The binder covers a strand-lined pocket and its surrounding loops on the target, a cupin from a Clostridiaceae bacterium. The pocket mixes aromatic and aliphatic side chains with histidines and glutamates, while its rim carries tyrosines, prolines and charged residues.

Target sequence: MPTPSHLIDVTANHEPGYHPLMHYENWRVAVFNQDPARNLDTLSYLEYHGLTDEVFVLLQGRCALIVAEGSDKPGEIHVTEMEPNTCYNIRKGVWHALILQDQGIVLIVENQDTSRDNSGYYTLTEQDKAAIRAKVEAVLA

Starting design, a 63-residue minibinder: SDPPLTEQELLIAVEVVSLVDGLSDERTEELQDMANDPEKQDELQEIIEAIEEKNGFKLFGPI

This is the structural model for those sequences.
Amino acid sequence: MPTPSHLIDVTANHEPGYHPLMHYENWRVAVFNQDPARNLDTLSYLEYHGLTDEVFVLLQGRCALIVAEGSDKPGEIHVTEMEPNTCYNIRKGVWHALILQDQGIVLIVENQDTSRDNSGYYTLTEQDKAAIRAKVEAVLA
Amino acid sequence: SDPPLTEQELLIAVEVVSLVDGLSDERTEELQDMANDPEKQDELQEIIEAIEEKNGFKLFGPI
Repeated sequence: MPTPSHLIDVTANHEPGYHPLMHYENWRVAVFNQDPARNLDTLSYLEYHGLTDEVFVLLQGRCALIVAEGSDKPGEIHVTEMEPNTCYNIRKGVWHALILQDQGIVLIVENQDTSRDNSGYYTLTEQDKAAIRAKVEAVLA
Repeated sequence: SDPPLTEQELLIAVEVVSLVDGLSDERTEELQDMANDPEKQDELQEIIEAIEEKNGFKLFGPI
């Protein structure tokens, strides 16, 4: 027998891309399901959020996490392969992107006011893309 | 309703949709010209959104 809905709220979304699942007070939980724009052949930009940190947790598949420090543009690129079921707290103002493989799913916990209005975007140069590709291929090998 | 994308965001979006949908160089340049033309930016955003829907992705979510 299913648990009564007035006791718990159960939500899932398996469509590609970013999908908020639930929110409460100041925070929300979303999922990011692998889509065609988050792979090495289509990666074109990095982003940061100016108001708060956010947390990523890899739930399925594989994911390379790209981060860089910087103010108006990214500095040195760091890449790590995310471990499953592990919290990665992305600090406010840190440039980042995700590269997913194998039908990857990442859980995201963030403040509800995170939006384009308080975020920044950096268009990767061809040199940036080559450096990122080399580093991502090394960790996802 | 989605707020309008800026020119910078439109140019990023054109690059991504050209790679995902396999647009020709000629078509990609045409869309880039639309991003640089304020009178055509709304039309461009509709084109981008159609390609996003076709290919199953959405840019500029709060990731």

Nothing here has been assayed: all structures and effects on binding are computed predictions.

The binder's N-terminal loop lies against target Arg116, and its first helix runs past target Thr42, Ser44 and Tyr45. Its C-terminal loop crosses the rim and ends in the pocket. There, binder Ile63 nestles among target Tyr18, Phe32, Phe56 and Leu98, and its backbone hydrogen-bonds to target Glu47, His49 and His96.

## Variant 1: Phe57Leu

Consider Phe57Leu. Relative to the starting design, predicted affinity is sharply lowered. In the binder's C-terminal loop, Phe57 rests against target Asp35, Pro36 and Ala37; with leucine, the binder cannot be reliably placed on the target. Leucine is also hydrophobic, so the loss suggests that this patch needs the size or flat face of the ring. The starting design stays.

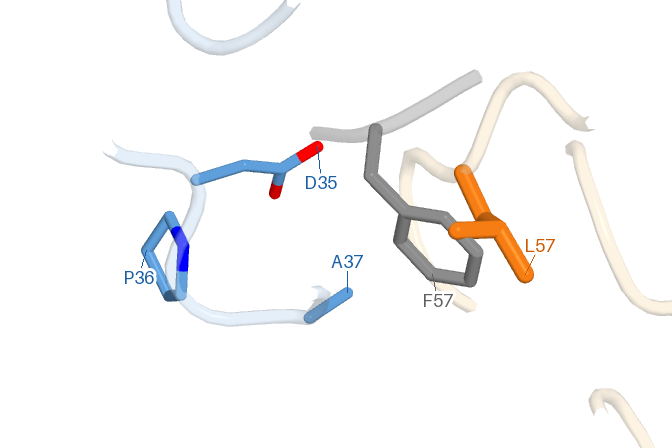
Phe57Leu beside target Asp35, Pro36 and Ala37, with the old side chain in gray, the new one in orange and target residues in blue. In every panel, a dashed line is a polar contact in that particular model; the text counts only contacts that most of the models share.

## Variant 2: Leu19Ala and Glu39Asp

As a variant of the starting design, Leu19Ala with Glu39Asp is predicted to be a stronger binder. In the first helix, Ala19 keeps the contact that leucine makes with target Thr42, so a methyl group appears sufficient. Binder position 39, in the third helix, has no lasting contact before or after. The contacts do not explain the gain, and both edits are carried forward.

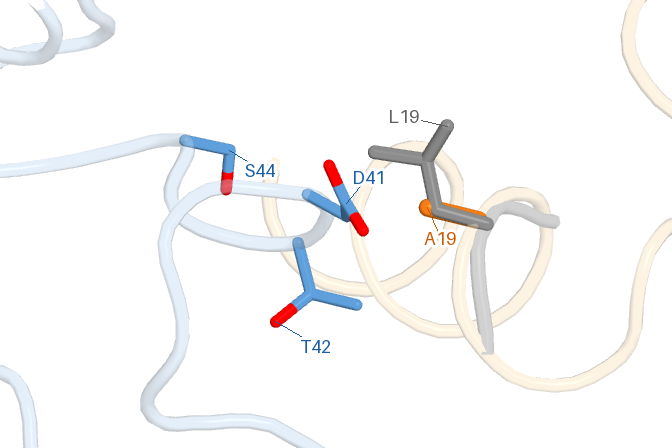
Leu19Ala near target Asp41, Thr42 and Ser44.

## Variant 3: Ala19Phe and Asn55Arg

Benchmarked against the best design so far, Ala19Phe with Asn55Arg ranks far lower for predicted binding. Beforehand, binder Ala19 meets target Thr42, and Asn55 in the third helix grazes target Pro36. Afterward, no dependable bound arrangement emerges. A phenyl ring may crowd Thr42, though the long, charged arginine could also be responsible. Neither edit is kept.

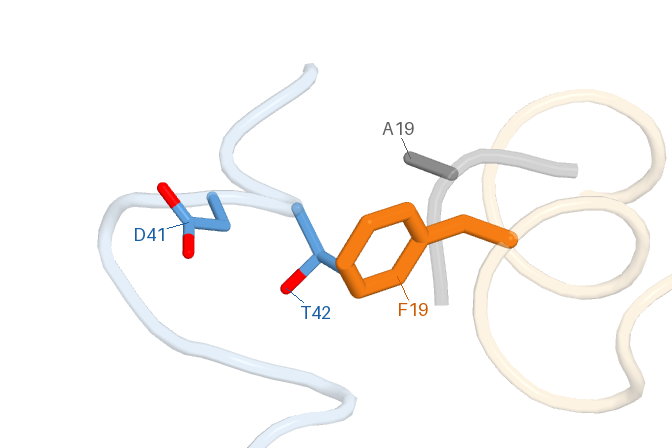
Ala19Phe beside target Asp41 and Thr42.

## Variant 4: Ile12Arg and Phe57Tyr

For Ile12Arg with Phe57Tyr, the computed verdict is a severely impaired binder. Ile12 in the first helix ordinarily leans on target Tyr45, and Phe57 covers the target loop around Pro36, but the variant's placement is uncertain. Both edits bring polar groups to nonpolar side-chain positions, where shedding water may be costly. Both are dropped.

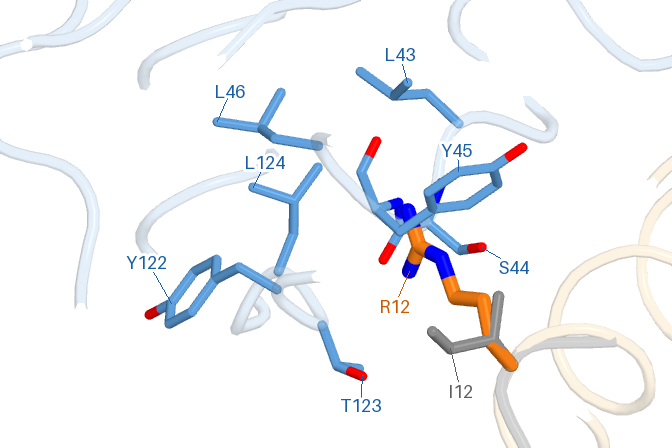
Ile12Arg, laid onto the earlier design's pose, near target Ser44, Tyr45 and Thr123.

## Variant 5: Phe60Gln and Ile63Leu

Introduced into the binder, Phe60Gln and Ile63Leu give a predicted affinity that is badly compromised. In the best design so far, Phe60 lies among target Tyr45, Arg116 and Tyr121, while Ile63 reaches target Phe32, Phe56 and Leu98. The variant yields no trustworthy complex. Glutamine removes an aromatic face and leucine shifts a branch point inside the pocket; either could spoil the fit, and neither is retained.

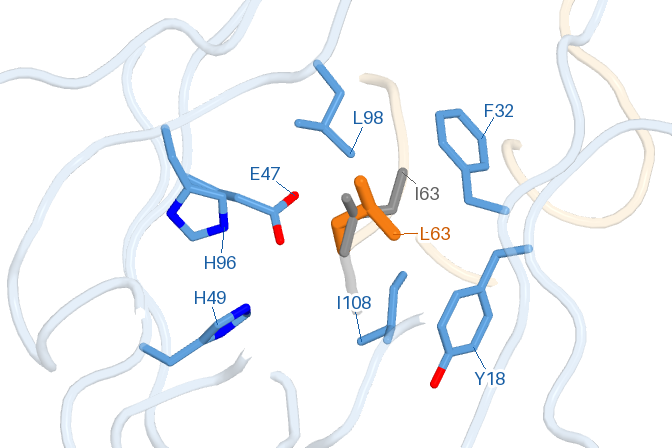
Ile63Leu among target Tyr18, Phe32, Glu47, His49, His96, Leu98 and Ile108.

## Variant 6: Phe60His and Gly61Met

Consider Phe60His with Gly61Met. Relative to the best design so far, modelled affinity is greatly lowered. Before the edits, binder Gly61 only skims target Glu47; after them, the binding geometry is unresolved. Histidine is smaller and more polar than phenylalanine and may fill the space between target Tyr45 and Tyr121 poorly, although methionine's share is unknown. The pair is discarded.

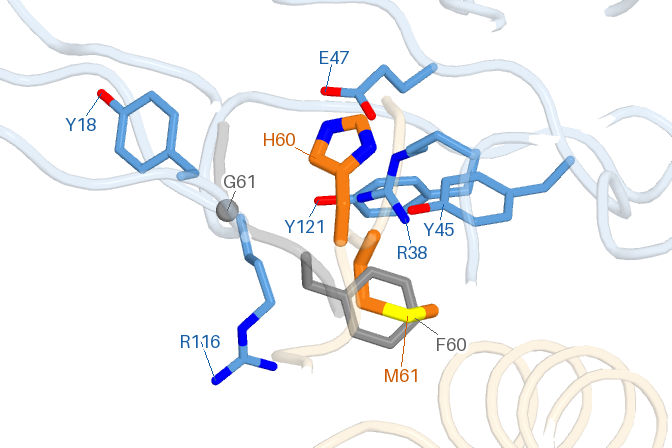
Phe60His and Gly61Met, laid onto the earlier design's pose, with target Tyr18, Tyr45, Glu47, Arg116 and Tyr121.

## Variant 7: Gly56Ser and Phe57Ala

As a variant of the best design so far, Gly56Ser with Phe57Ala is expected to be a much weaker binder. Binder Gly56 lightly brushes target Pro16, Asp35 and Pro36, next to the patch under Phe57. The edited binder finds no convincing position. Loss of the ring is a plausible cause, as with Phe57Leu, and serine may also restrict the loop's turn. Neither edit stays.

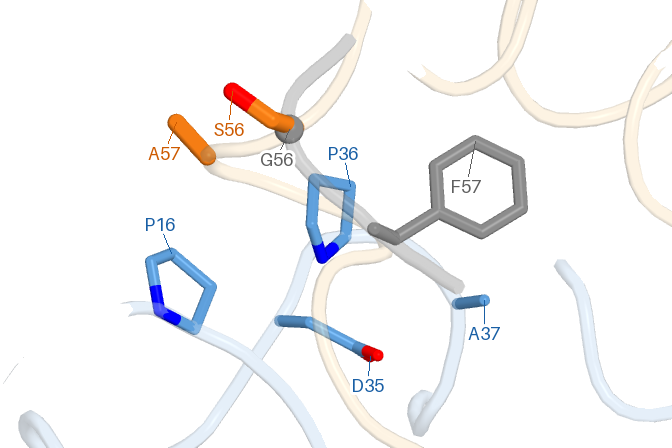
Gly56Ser and Phe57Ala, laid onto the earlier design's pose, with target Pro16, Asp35, Pro36 and Ala37.

## Variant 8: Pro3Glu and Leu5Trp

Benchmarked against the best design so far, Pro3Glu with Leu5Trp ranks higher for predicted binding. In the N-terminal loop, Pro3 hardly reaches target Arg116, whereas Glu3 makes a backbone hydrogen bond to it. Trp5 keeps leucine's contact with that arginine, and binder Ser1 gains a hydrogen bond to target Asp117. Removing proline may let the loop settle, and an indole offers a broad face to a positive side chain. Both edits are carried forward, their contributions unseparated.

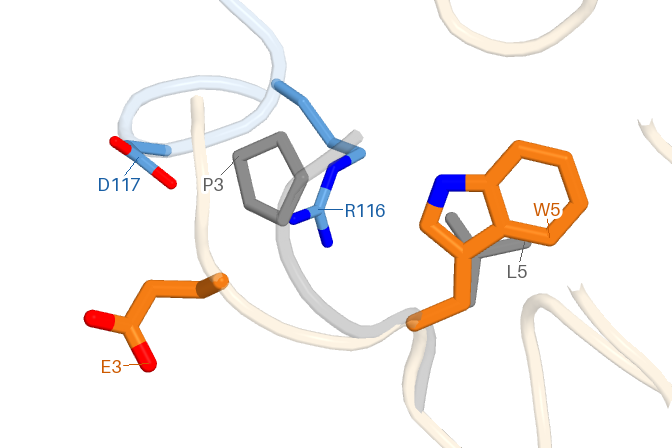
Pro3Glu and Leu5Trp beside target Arg116 and Asp117, with the old binder laid onto the new pose.

## Variant 9: Glu9Asp and Glu15Ala

The prediction for Glu9Asp with Glu15Ala is a greatly impaired binder. In the first helix of the best design so far, Glu9 forms a salt bridge with target Arg116 and touches Tyr121, while Glu15 pairs with target Lys129 and touches Ser44. The variant cannot be positioned with confidence. Aspartate may fall short of its partner, and alanine cannot form a salt bridge at all. Both edits are rejected.

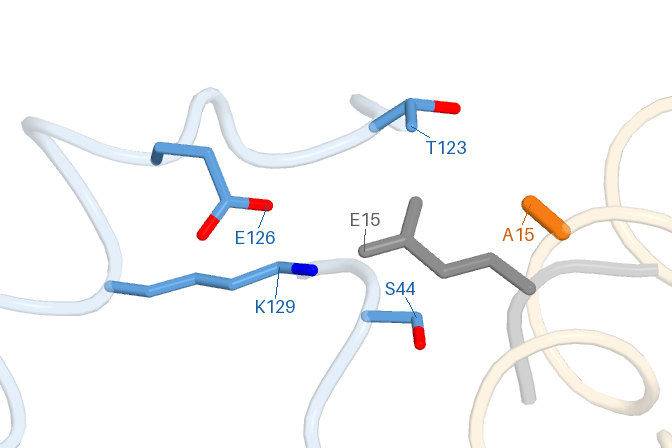
Glu15Ala near target Ser44, Thr123, Glu126 and Lys129.

## Variant 10: Ser1Gly and Leu59Phe

Introduced together, Ser1Gly and Leu59Phe leave computed affinity far below that of the best design so far. In the C-terminal loop, Phe59 keeps leucine's contact with target Tyr45 and adds a backbone hydrogen bond. However, Gly1 loses the bond to target Asp117, and binder Trp5, Glu9 and Glu15 lose their packing against target Arg116, Tyr121 and Ser44, respectively. Scattered losses seem to outweigh a local gain, and the edits are dropped.

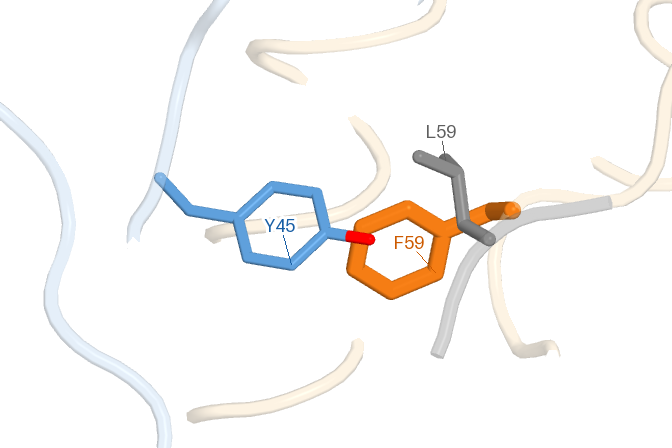
Leu59Phe beside target Tyr45.

## Variant 11: Gly56Ala and Leu59Met

Consider Gly56Ala with Leu59Met. Predicted affinity falls steeply from the best design so far. Binder Gly56 normally skirts target Pro36 and Leu59 rests on target Tyr45, but the variant has no reliable bound structure. Glycine allows backbone angles that alanine and serine resist, which may matter here, although neither replacement is tested alone. The pair is set aside.

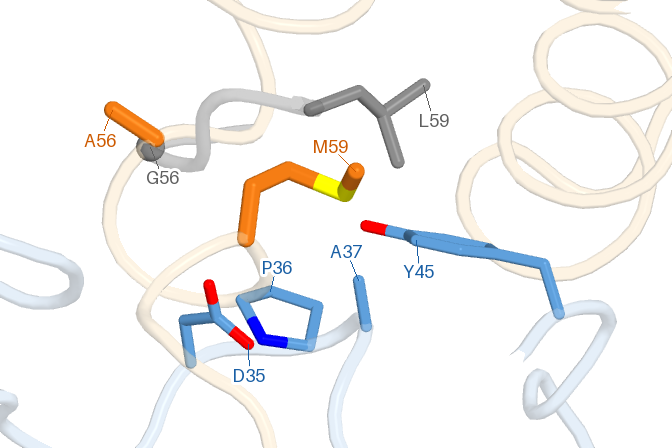
Gly56Ala and Leu59Met, laid onto the earlier design's pose, with target Asp35, Pro36, Ala37 and Tyr45.

## Variant 12: Trp5Gln and Val16Met

As a variant of the best design so far, Trp5Gln with Val16Met is modelled as a far weaker binder. Gln5 still meets target Arg116. In the first helix, Met16 extends valine's contact with target Tyr45 to Ala37, Leu43 and Ser44, and binder Phe60 gains a backbone hydrogen bond to Tyr45. Yet target Tyr121 loses its hydrogen bond from binder Gln8 and its contact with Glu9, and binder Ile63 leaves target Phe56. Methionine may displace the helix, or the indole may be missed. Neither edit is kept.

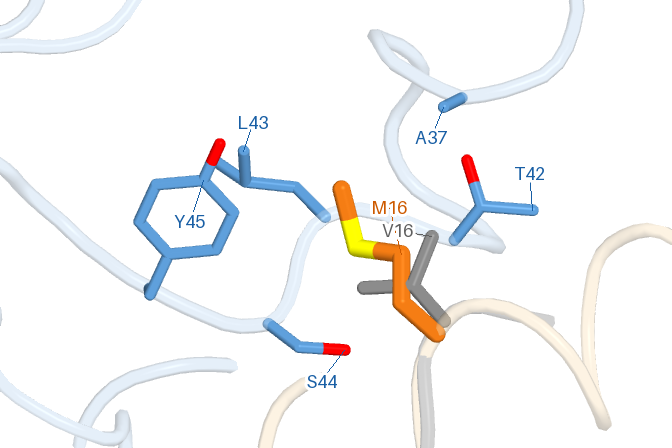
Val16Met among target Ala37, Thr42, Leu43, Ser44 and Tyr45.

## Variant 13: Gly61Gln

Benchmarked against the best design so far, Gly61Gln ranks higher for computed binding. Glycine offers only a glancing contact with target Glu47, whereas glutamine lays a side chain against target Tyr18. That added surface probably accounts for the gain, even though binder Ile63 loses touch with target Phe56. This lone edit is carried forward.

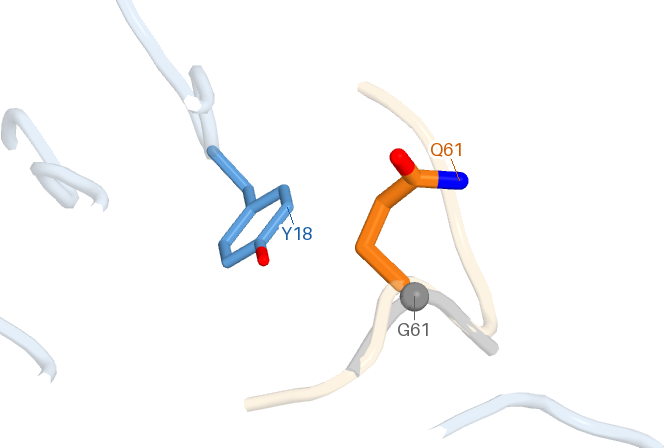
Gly61Gln beside target Tyr18.

## Variant 14: Glu15Asp and Val16Ile

For Glu15Asp with Val16Ile, the predicted verdict is an improved binder. Asp15 preserves the salt bridge to target Lys129, adds a hydrogen bond to target Ser44, and no longer sits close to the like charge of target Glu126. Ile16 settles against target Ser44 and Tyr45, where valine makes only faint contacts in the preceding design. Binder Ile63 regains target Phe56, while binder Val20 loses target Ala37. Better charge placement and snugger packing may both help, and both edits are carried forward.

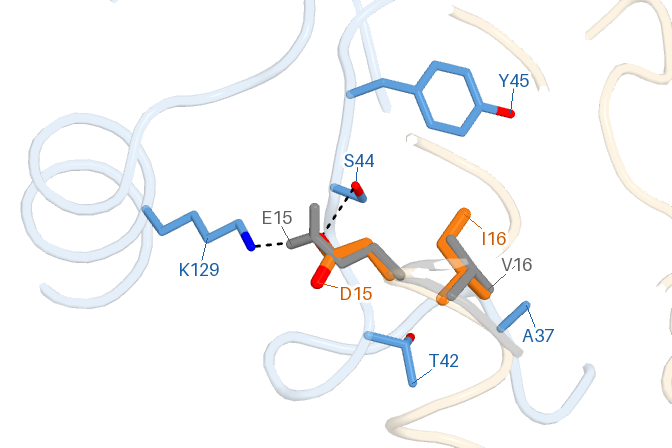
Glu15Asp and Val16Ile with target Ala37, Thr42, Ser44, Tyr45 and Lys129.

## Variant 15: Asn55His and Phe60Leu

Introduced into the best design so far, Asn55His and Phe60Leu severely compromise predicted affinity. His55, like asparagine, only grazes target Pro36. Leu60 holds target Tyr45 but gives up Arg116 and Tyr121. Binder Trp5 also parts from target Arg116, and Pro62 from target Tyr18 and Thr114. New contacts, including a backbone hydrogen bond from binder Gln61 to target Arg38, do not compensate. The phenyl ring likely ties this rim together, and the edits are discarded.

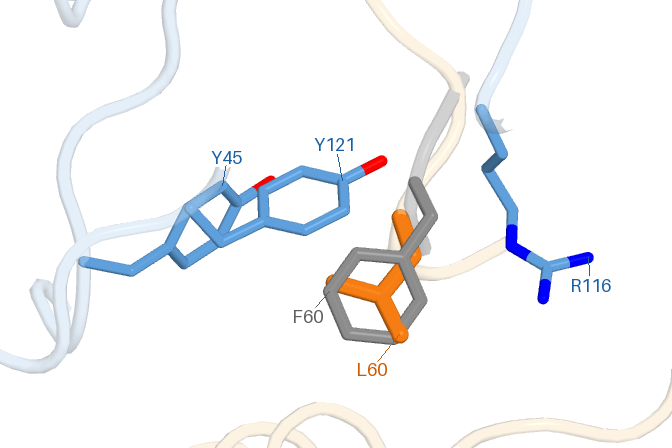
Phe60Leu among target Tyr45, Arg116 and Tyr121.

## Variant 16: Pro4Glu and Phe57Leu

Consider Pro4Glu with Phe57Leu. Relative to the best design so far, expected affinity is greatly lowered. Leu57 retains target Pro36 but loses Asp35 and Ala37, supporting the idea that leucine covers too little. Glu4 keeps the backbone hydrogen bond to target Arg116, while binder Glu3 trades its own for a salt bridge and nears the negative target Asp117, which loses its bond to Ser1. Neither edit is retained.

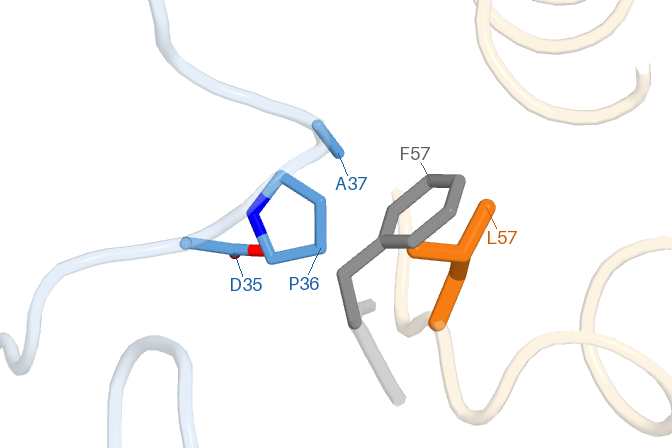
Phe57Leu next to target Asp35, Pro36 and Ala37.

## Variant 17: Glu9Arg

As a variant of the best design so far, Glu9Arg is predicted to be a weaker binder. Arg9 still touches target Tyr121, but the salt bridge with target Arg116 gives way to neighboring positive charges. Binder Ser1, Glu3 and Pro4 lose their hydrogen bonds to target Asp117 and Arg116, suggesting that repulsion unsettles the N-terminal loop. Glutamate stays.

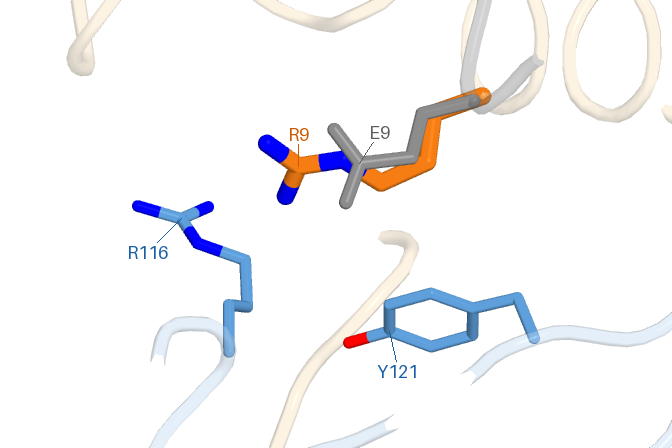
Glu9Arg beside target Arg116 and Tyr121.

## Variant 18: Glu3His and Asn55Leu

Benchmarked against the best design so far, Glu3His with Asn55Leu ranks lower for modelled binding. His3 lacks the backbone hydrogen bond to target Arg116, and Leu55 drifts from target Pro36. Binder Ser1, Ala19 and Val20 lose target Asp117, Thr42 and Pro36, respectively. New contacts from binder Pro62 to target Ser115 and from Ile63 to target Arg38 apparently fall short of replacing them. Both edits are dropped.

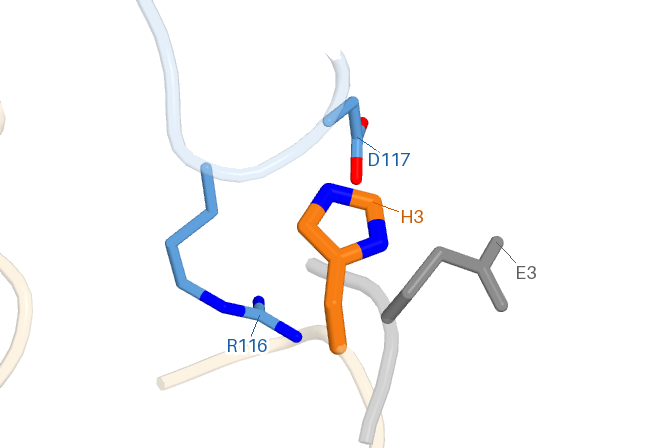
Glu3His near target Arg116 and Asp117.

## What this target wants from a binder

The best design overall is variant 14, predicted to bind far better than the start. It carries Pro3Glu, Leu5Trp, Glu15Asp, Val16Ile, Leu19Ala, Glu39Asp and Gly61Gln.

Final design: SDEPWTEQELLIAVDIVSAVDGLSDERTEELQDMANDPDKQDELQEIIEAIEEKNGFKLFQPI

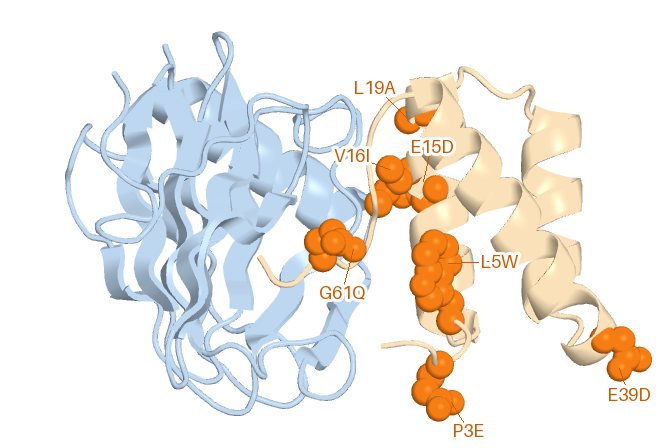
The whole final complex, with the target in pale blue, the binder in pale orange and side chains that differ from the start as orange spheres.

In the binder's C-terminal loop, the predictions favor phenylalanine at 57, over the target loop around Pro36, and at 60, among target Tyr45, Arg116 and Tyr121. They favor glutamine at 61 against target Tyr18, with Pro62 and Ile63 continuing into the pocket. Along the first helix, they favor acidic residues at 9 and 15, facing target Arg116 and Lys129, isoleucines at 12 and 16 against target Tyr45, and a small residue at 19. Near the N-terminus, they favor Glu3 and Trp5 together beside target Arg116.

The clearest things to avoid, each predicted from a lone edit, are leucine at binder position 57 and arginine at 9. Paired edits argue more tentatively against replacing binder Gly56, Leu59 or Phe60, putting charge at 12, or adding a bulky ring at 19.